# Substitutions in a nanobody against a bacterial winged helix-turn-helix transcriptional regulator

Target sequence: MKTRENNTPALTREALESAAHCLRTLAHPIRLQIVALLLSDELTVGDLASACQVTPAAASTHLGLMKDRGILRAERRGREVYYLVDETAVSGIIDCLRNRFGQK

Starting nanobody (VHH), numbered sequentially along the chain: QVQLQESGGGLVQPGGSLRLSCAASGSISSFPALGWYRQPPGKQREWVATIRLSERTEYADSVKGRFAISRDNAKNTVYLQMNDLKPEDTAVYYCNAEGLFGESWGQGTQVTVSS

The two are predicted to dock like this:
Amino acid sequence: MKTRENNTPALTREALESAAHCLRTLAHPIRLQIVALLLSDELTVGDLASACQVTPAAASTHLGLMKDRGILRAERRGREVYYLVDETAVSGIIDCLRNRFGQK
Amino acid sequence: QVQLQESGGGLVQPGGSLRLSCAASGSISSFPALGWYRQPPGKQREWVATIRLSERTEYADSVKGRFAISRDNAKNTVYLQMNDLKPEDTAVYYCNAEGLFGESWGQGTQVTVSS
Repeated sequence: MKTRENNTPALTREALESAAHCLRTLAHPIRLQIVALLLSDELTVGDLASACQVTPAAASTHLGLMKDRGILRAERRGREVYYLVDETAVSGIIDCLRNRFGQK
Repeated sequence: QVQLQESGGGLVQPGGSLRLSCAASGSISSFPALGWYRQPPGKQREWVATIRLSERTEYADSVKGRFAISRDNAKNTVYLQMNDLKPEDTAVYYCNAEGLFGESWGQGTQVTVSS
């Protein structure tokens, strides 16, 4: 059973600046699509490019940006590089978007 | 929004095989999960099989080893190969596409397994 915390952790000015930077990084349709896909599957750059209908170069640019900003991490598996969601808040953000903008 | 249309259902004897197809009106390459569900007579709809973008597949215990899900992105089609069919497999079978912000369902195809 999940209980609600009585005290919400305080957001310092530094925390607010970090949160805003993270949200700005996610504020792009292709990057939202990428993180939503990665929450439920392990995909290569090629898989993501095809699913998002962008070139592999464009997908790599978005992935690199999100990795540099701490949202994703990269893992080499053989000759392929896989990206994984590393920011714990992403699943909650995507769930919120699904609830607000999702098709019934 | 993608539209889904199932086909390939019918009447088959126990032990027989059928291959269901699900044609999509648009690209299926962006859907995180595609699947089959079924609704037996007088029962609630139940999950049968799922295939992910990564091609990973999962099956309900009742169909493991007998059913195989697959996809053809070039034809925008999902398949369910059903082998060694049993009377308890009788149901309306539905195709499902789980999108990023919603899901789509087909209208269903009847499969009847009877002597």

All structures are computed, and whether a change strengthens, weakens or maintains binding is predicted rather than measured.

## Round 1: G102->D

Variant G102->D is predicted to bind about as well as the starting design. The binder's G102, in CDR3, only grazes Q103 in a target loop. Aspartate rests against that glutamine more fully, but the added contact brings no clear benefit. The starting sequence remains the working design.

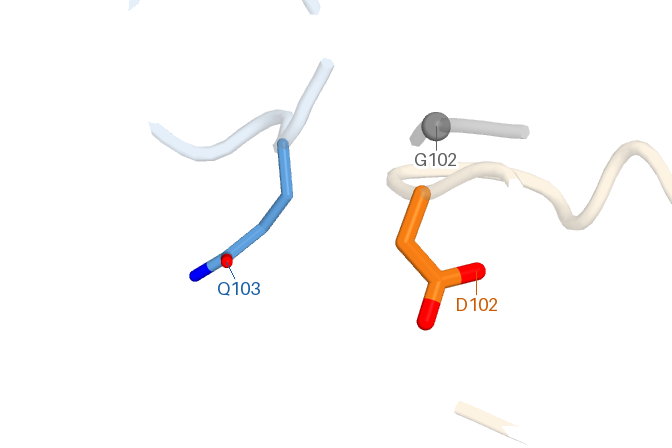
G102->D beside target Q103, with the old side chain in gray, the new one in orange and target residues in blue. Dashes in these pictures mark polar contacts in a single prediction; the text follows the consensus of the predictions, so the two can differ.

## Round 2: S29->R/S54->L

With S29->R/S54->L, the binder is expected to hold the target far more loosely, and no reliable pose emerges. In the working design, S29 in CDR1 just brushes target A51, while S54 in CDR2 hydrogen-bonds to target D41 through both backbone and side chain. Leucine has no hydroxyl to offer that aspartate, a plausible cost, though the bulky arginine may also contribute. Neither is kept.

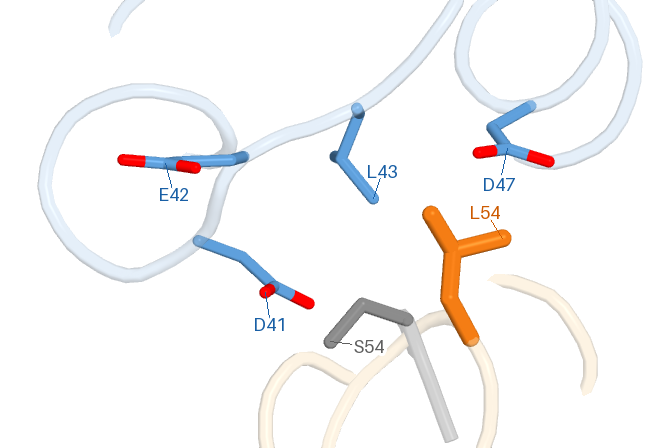
S54->L laid onto the earlier design's pose, near target D41, E42, L43 and D47.

## Round 3: R52->K/R56->K

If the binder takes on R52->K/R56->K, its engagement with the target is predicted to be enhanced. Both CDR2 substitutions keep a positive charge, which suits a target loop carrying the acidic D41 and E42. K52 lies against D41 as the arginine did, and position 56 goes from a faint touch on target S40 to no stable contact. These contacts do not explain the gain. Both lysines enter the working design.

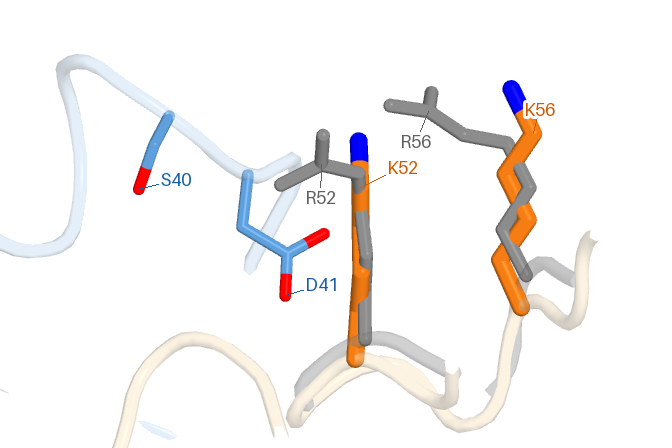
R52->K/R56->K with target S40 and D41.

## Round 4: L53->G/F101->Y

When L53->G/F101->Y is modeled, the complex is severely destabilized and has no dependable pose. The binder's L53, in CDR2, had covered target L37 and L43, with a backbone hydrogen bond to D41. Its F101, in CDR3, had leaned on target L97 and R98, with a backbone-to-backbone hydrogen bond to Q103. Glycine removes a hydrophobic side chain and tyrosine adds a polar hydroxyl, so either could be responsible. Both are discarded.

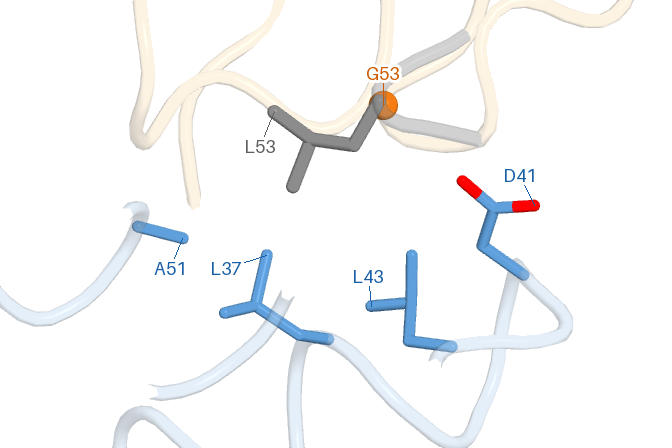
L53->G laid onto the earlier design's pose, among target L37, D41, L43 and A51.

## Round 5: S54->H/F101->E

The S54->H/F101->E variant's predicted engagement fades sharply, leaving no trustworthy pose. Histidine puts a ring where the small serine bonded to target D41. Glutamate puts a charge where phenylalanine met target L97 and R98, and although it might pair with the arginine, it is a poor partner for the leucine. The two effects cannot be separated here, and the working design stands.

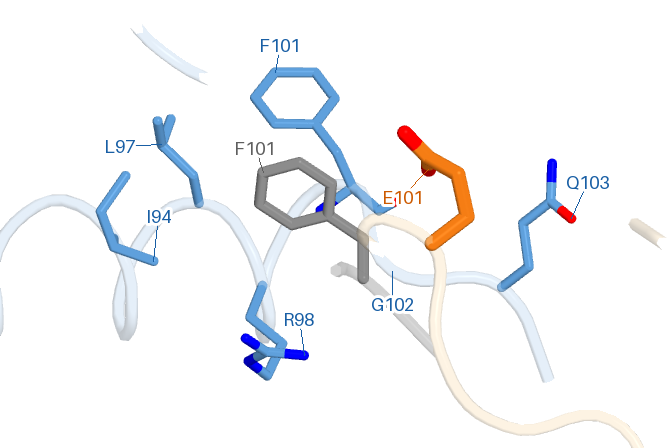
F101->E laid onto the earlier design's pose, near target L97, R98, G102 and Q103.

## Round 6: S30->P/L53->I

Variant S30->P/L53->I behaves as an improved binder in the prediction. In CDR1, S30 skimmed target Q33, L37 and A51, and proline skims S50 and A51. I53 keeps the backbone hydrogen bond to target D41 and the contact with L43, but gives up L37. Proline and the beta-branched isoleucine both restrict backbone motion, so they may steady their loops. Both are carried forward.

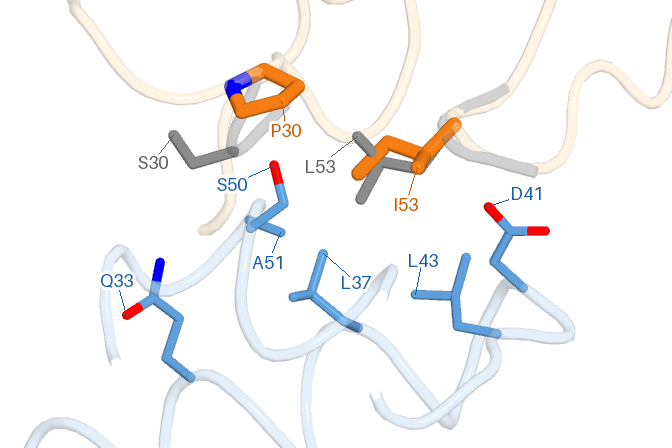
S30->P/L53->I with target Q33, L37, D41, L43, S50 and A51.

## Round 7: L100->G/F101->I

As for L100->G/F101->I, the binder is computed to hold the target more loosely. L100, in CDR3, nestles against the target's helical Q33, A36 and L37. Glycine loses all three and keeps only the backbone hydrogen bond to target R98. I101 still meets target L97 and R98, but trades G102 for the target's own F101 and loses the backbone bond to Q103. Either loss could matter, and the pair is dropped.

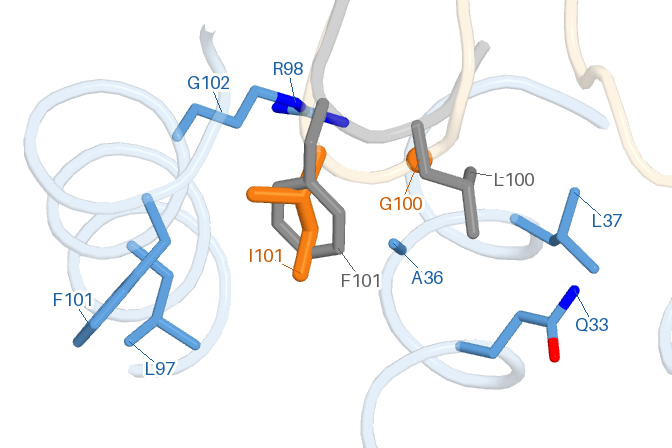
L100->G/F101->I with target Q33, A36, L37, L97, R98, F101 and G102.

## Round 8: S29->M/L100->I

If the binder takes on S29->M/L100->I, its engagement is expected to be impaired. S29 now rests on target Q53, whereas methionine merely brushes Q33. I100 retains target Q33, L37 and the backbone bond to R98, but no longer reaches A36. Isoleucine branches closer to the backbone than leucine and may fit this surface less well, although methionine could share the blame. Neither is adopted.

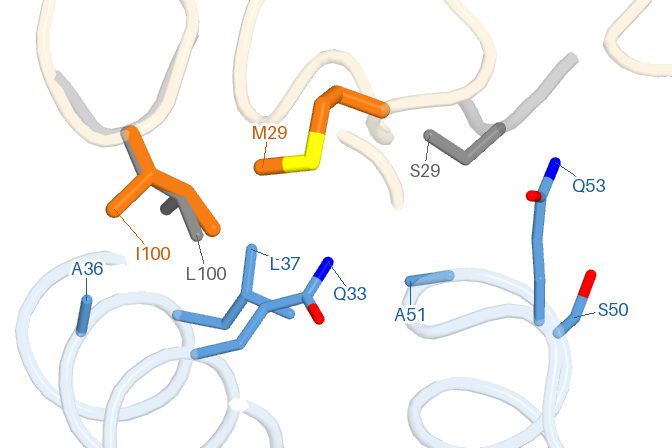
S29->M/L100->I with target Q33, A36, L37, S50, A51 and Q53.

## Round 9: S54->H

When S54->H is modeled alone, the complex is greatly destabilized, with no credible pose. Histidine can form hydrogen bonds, but its ring probably cannot reproduce serine's close approach to target D41. This substitution could by itself account for round 5, which therefore says little about glutamate at binder position 101. S54 stays.

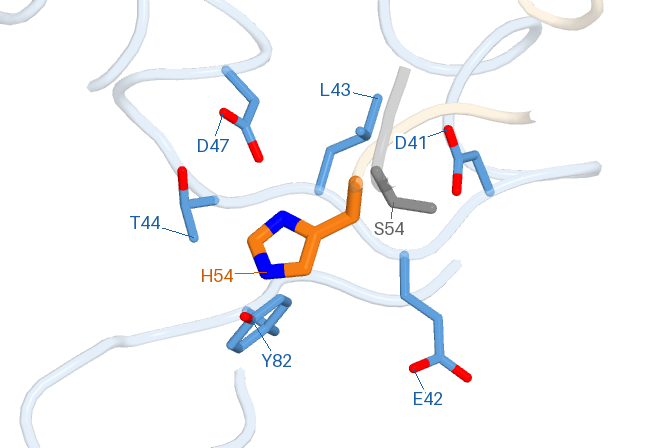
S54->H laid onto the earlier design's pose, near target D41, E42, L43, T44, D47 and Y82.

## Round 10: K52->E/L100->I

The K52->E/L100->I variant's predicted engagement falls steeply, and no convincing pose is found. In the working design, K52 now hydrogen-bonds to the backbone of target S40 as well as lying against D41. Glutamate cannot donate that bond and would bring like charges together. I100 still allowed a pose in round 8, which points toward the charge reversal without isolating it. Both are rejected.

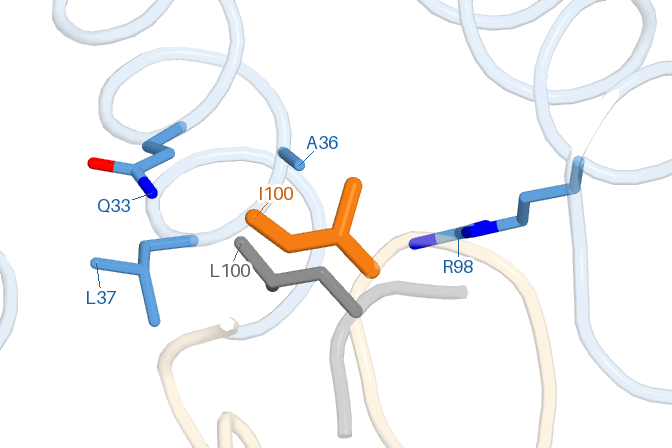
L100->I with target Q33, A36, L37 and R98.

## Round 11: S29->A

Variant S29->A is predicted to be an improved binder. Serine had rested on target Q53, while alanine only lightly touches S50 and A51 in the neighboring helix. No new bond explains the gain. Perhaps a small nonpolar side chain lets CDR1 settle more comfortably at this edge of the interface. A29 joins the working design.

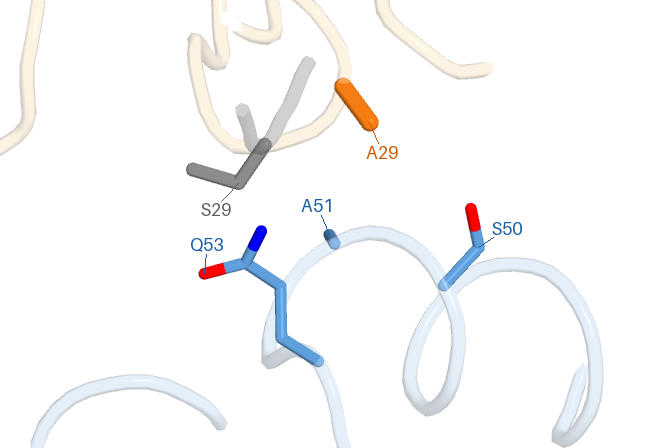
S29->A with target S50, A51 and Q53.

## Round 12: A29->Q/K52->S

With A29->Q/K52->S, the binder is expected to grip the target much more loosely, and its placement becomes unreliable. Glutamine adds bulk where alanine just grazed target S50 and A51. Serine is uncharged and probably too short to replace lysine's reach to target S40 and D41. Either change may be costly, so A29 and K52 both remain.

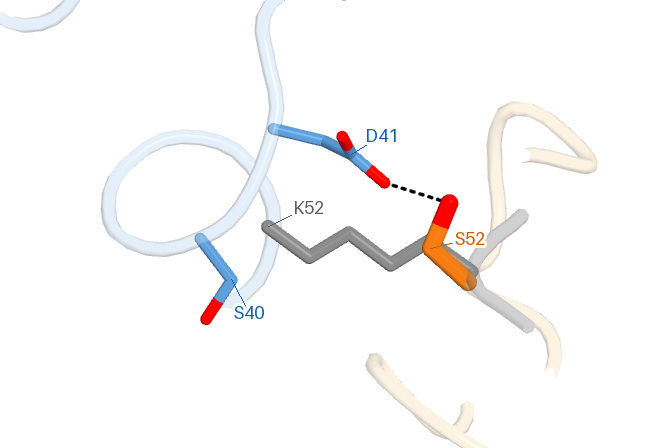
K52->S with target S40 and D41.

## Round 13: E55->R/E58->D

If the binder takes on E55->R/E58->D, its engagement is predicted to be enhanced. Neither CDR2 position has a lasting target contact before or after, so direct contacts offer no explanation. Arginine in place of glutamate makes the loop more positive, which may suit the target's acidic D41, E42 and D47, but its share cannot be separated from that of D58. Both pass into the working design.

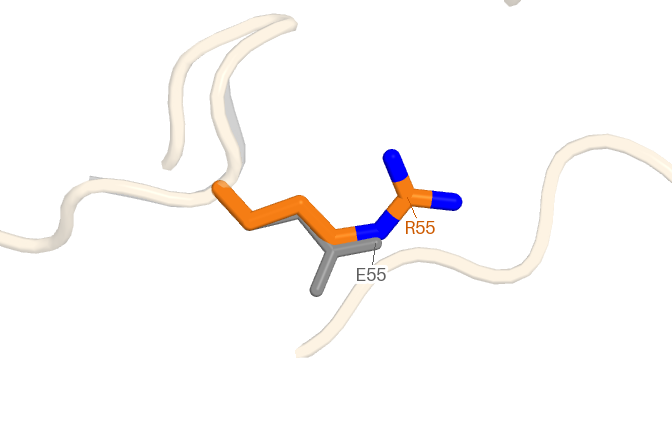
E55->R, with no target residue close enough to be drawn.

## Round 14: A29->P/K52->I

When A29->P/K52->I is modeled, the complex is strongly destabilized. Proline loses alanine's light contact with target S50 and A51. I52 still lies against target D41, but has neither a positive charge nor a side-chain donor for the S40 backbone. Farther away, binder F101 loses contact with target G102. Simply touching D41 may not be enough, though proline could also distort CDR1. Neither is kept.

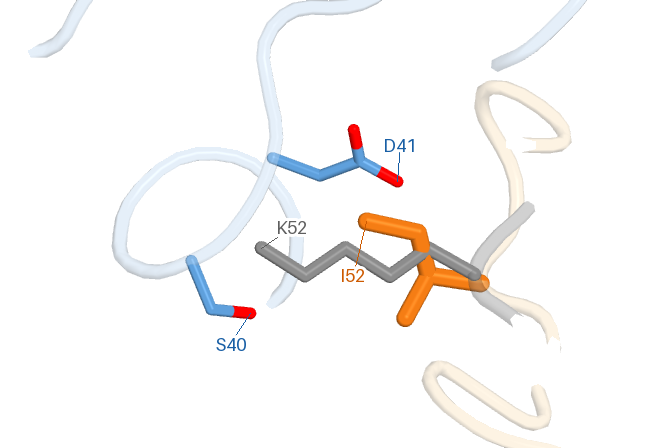
K52->I with target S40 and D41.

## Round 15: S27->I/P32->E

The S27->I/P32->E variant's computed engagement fades markedly. In CDR1, isoleucine loses serine's faint contact with target Q53. E32 meets target L37 as proline did and adds a salt bridge to R98, while binder P30 gains contact with target Q33, L37 and A51.

However, binder I53 loses target D47, L100 loses L37, and F101 loses L97. The binder appears to shift, and the new salt bridge does not make up for the lost packing. The working design is unchanged.

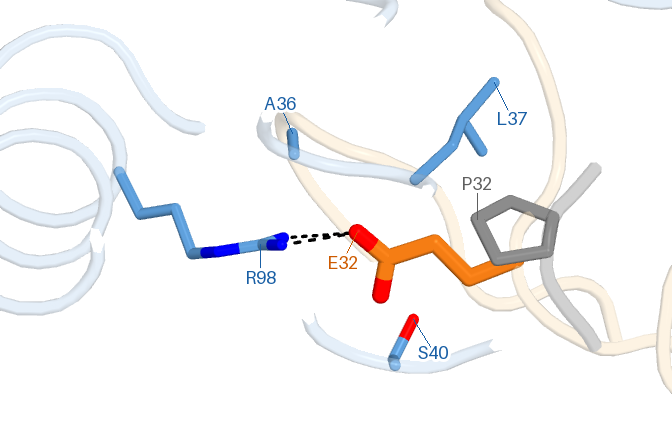
P32->E with target A36, L37, S40 and R98.

## Round 16: L100->Q

Variant L100->Q is predicted to be a compromised binder. Glutamine keeps the backbone hydrogen bond to target R98 and the contact with L37, but loses Q33 and A36. Made alone, this substitution suggests that leucine's nonpolar shape matters. Glycine and isoleucine also kept the backbone bond and lost A36 in weaker variants. L100 stays.

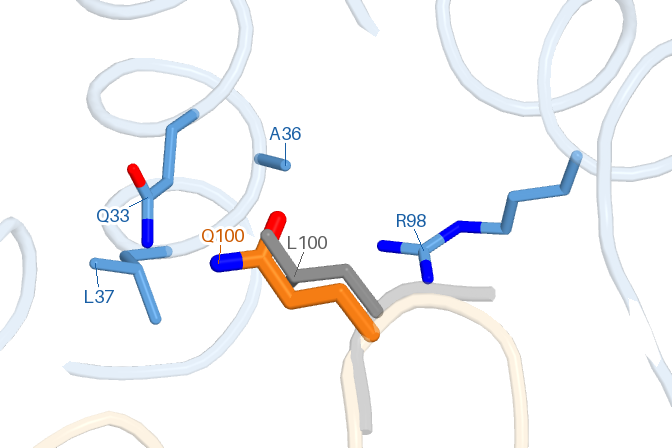
L100->Q with target Q33, A36, L37 and R98.

## Round 17: I53->L

With the reversion I53->L, the binder is computed to hold the target more loosely. Both isomers make the backbone hydrogen bond to target D41 and touch L43, but in the present design only isoleucine also reaches D47. The branching of the side chain thus seems to matter, which supports a role for I53 in the gain of round 6. Isoleucine is retained.

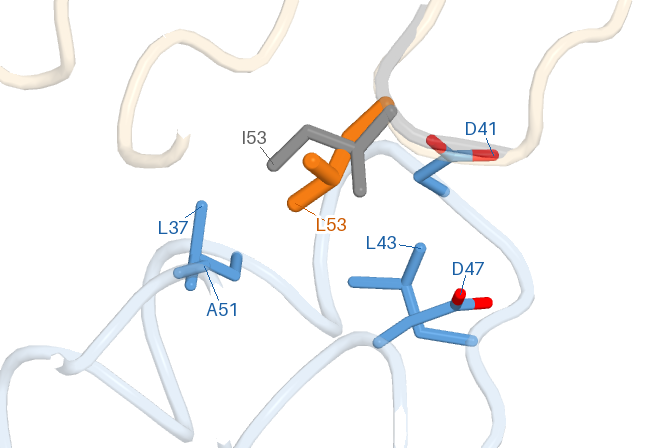
I53->L among target L37, D41, L43, D47 and A51.

## Round 18: S54->R

If the binder takes on S54->R, its engagement is expected to be badly impaired, with no well-defined pose. A positive charge might seem ideal beside target D41, yet arginine fares as poorly as histidine. Together with the leucine variant, this suggests a tight site that needs serine's small size and well-placed hydroxyl. S54 is preserved.

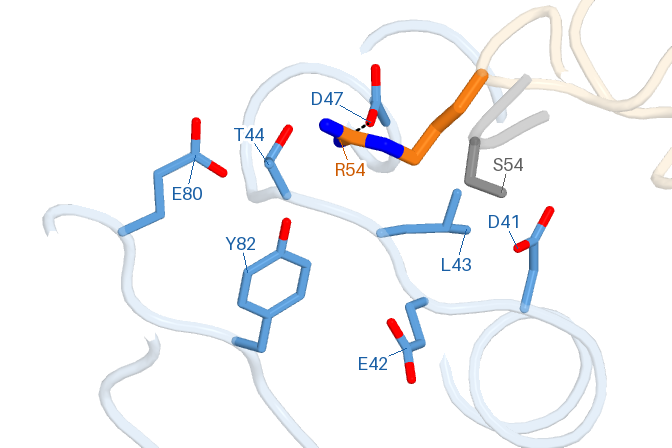
S54->R laid onto the earlier design's pose, near target D41, E42, L43, D47, E80 and Y82.

## Round 19: I53->N/K56->H

When I53->N/K56->H is modeled, the complex is heavily destabilized. N53 keeps the backbone bond to target D41 and the contact with L43, but loses D47. K56 forms a salt bridge with target E42 in the working design, whereas the shorter, mostly neutral histidine makes no persistent contact. Binder F101 also loses target G102. Both substitutions plausibly contribute, and neither is adopted.

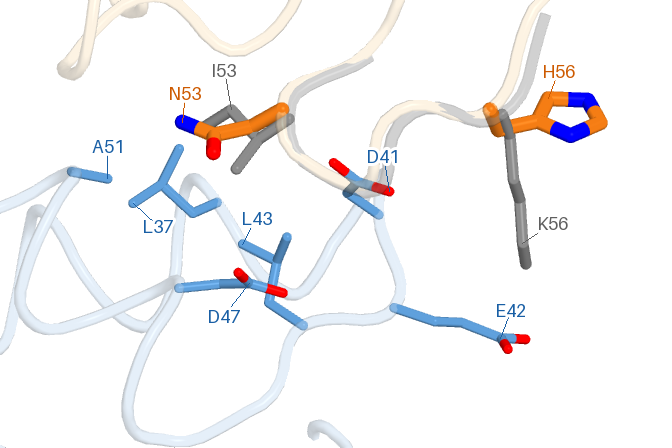
I53->N/K56->H with target L37, D41, E42, L43, D47 and A51.

## The resulting design

The best design is the working design from round 13, carrying S29->A/S30->P/R52->K/L53->I/E55->R/R56->K/E58->D. It is predicted to bind far better than the starting nanobody, with moderate confidence in the modeled interface.

Final sequence: QVQLQESGGGLVQPGGSLRLSCAASGSIAPFPALGWYRQPPGKQREWVATIKISRKTDYADSVKGRFAISRDNAKNTVYLQMNDLKPEDTAVYYCNAEGLFGESWGQGTQVTVSS

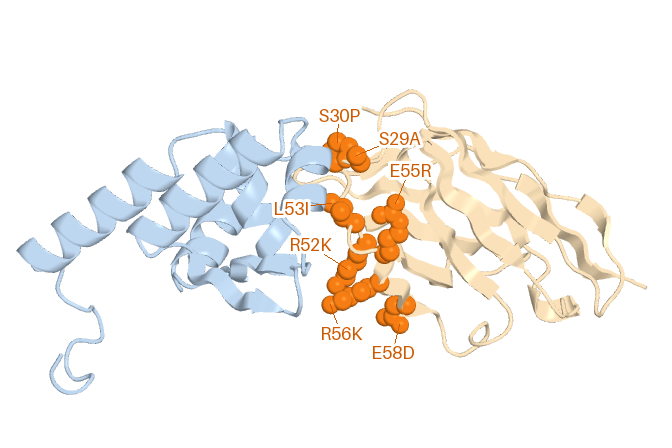
The whole final complex, with the target in pale blue, the binder in pale orange and the side chains that differ from the start as orange spheres.

## What this target wants from a binder

At the target's acidic loop, the predictions favor a positively charged, closely fitted CDR2. Binder position 54 prefers a small serine hydrogen-bonded to target D41. Position 53 prefers isoleucine, which bonds to D41 through its backbone and packs against L43 and D47. Lysines suit positions 52 and 56, the first reaching target S40 and D41 and the second pairing with E42, although neither was varied alone.

On the target's helices, the predictions favor hydrophobic side chains. Binder L100 covers Q33, A36 and L37, and P32 also rests on L37. Binder F101 meets L97, R98 and G102, though its replacements were all paired with other changes. The backbones of these two CDR3 residues add hydrogen bonds to target R98 and Q103. At the margin, alanine is favored at binder position 29, while P30, R55 and D58 arrived in favorable pairs.

The predictions argue against bulk at binder position 54, leucine at 53 and glutamine at 100, and, less directly, against losing the positive charge at 52 or 56. They also discourage gaining a salt bridge at the expense of established packing.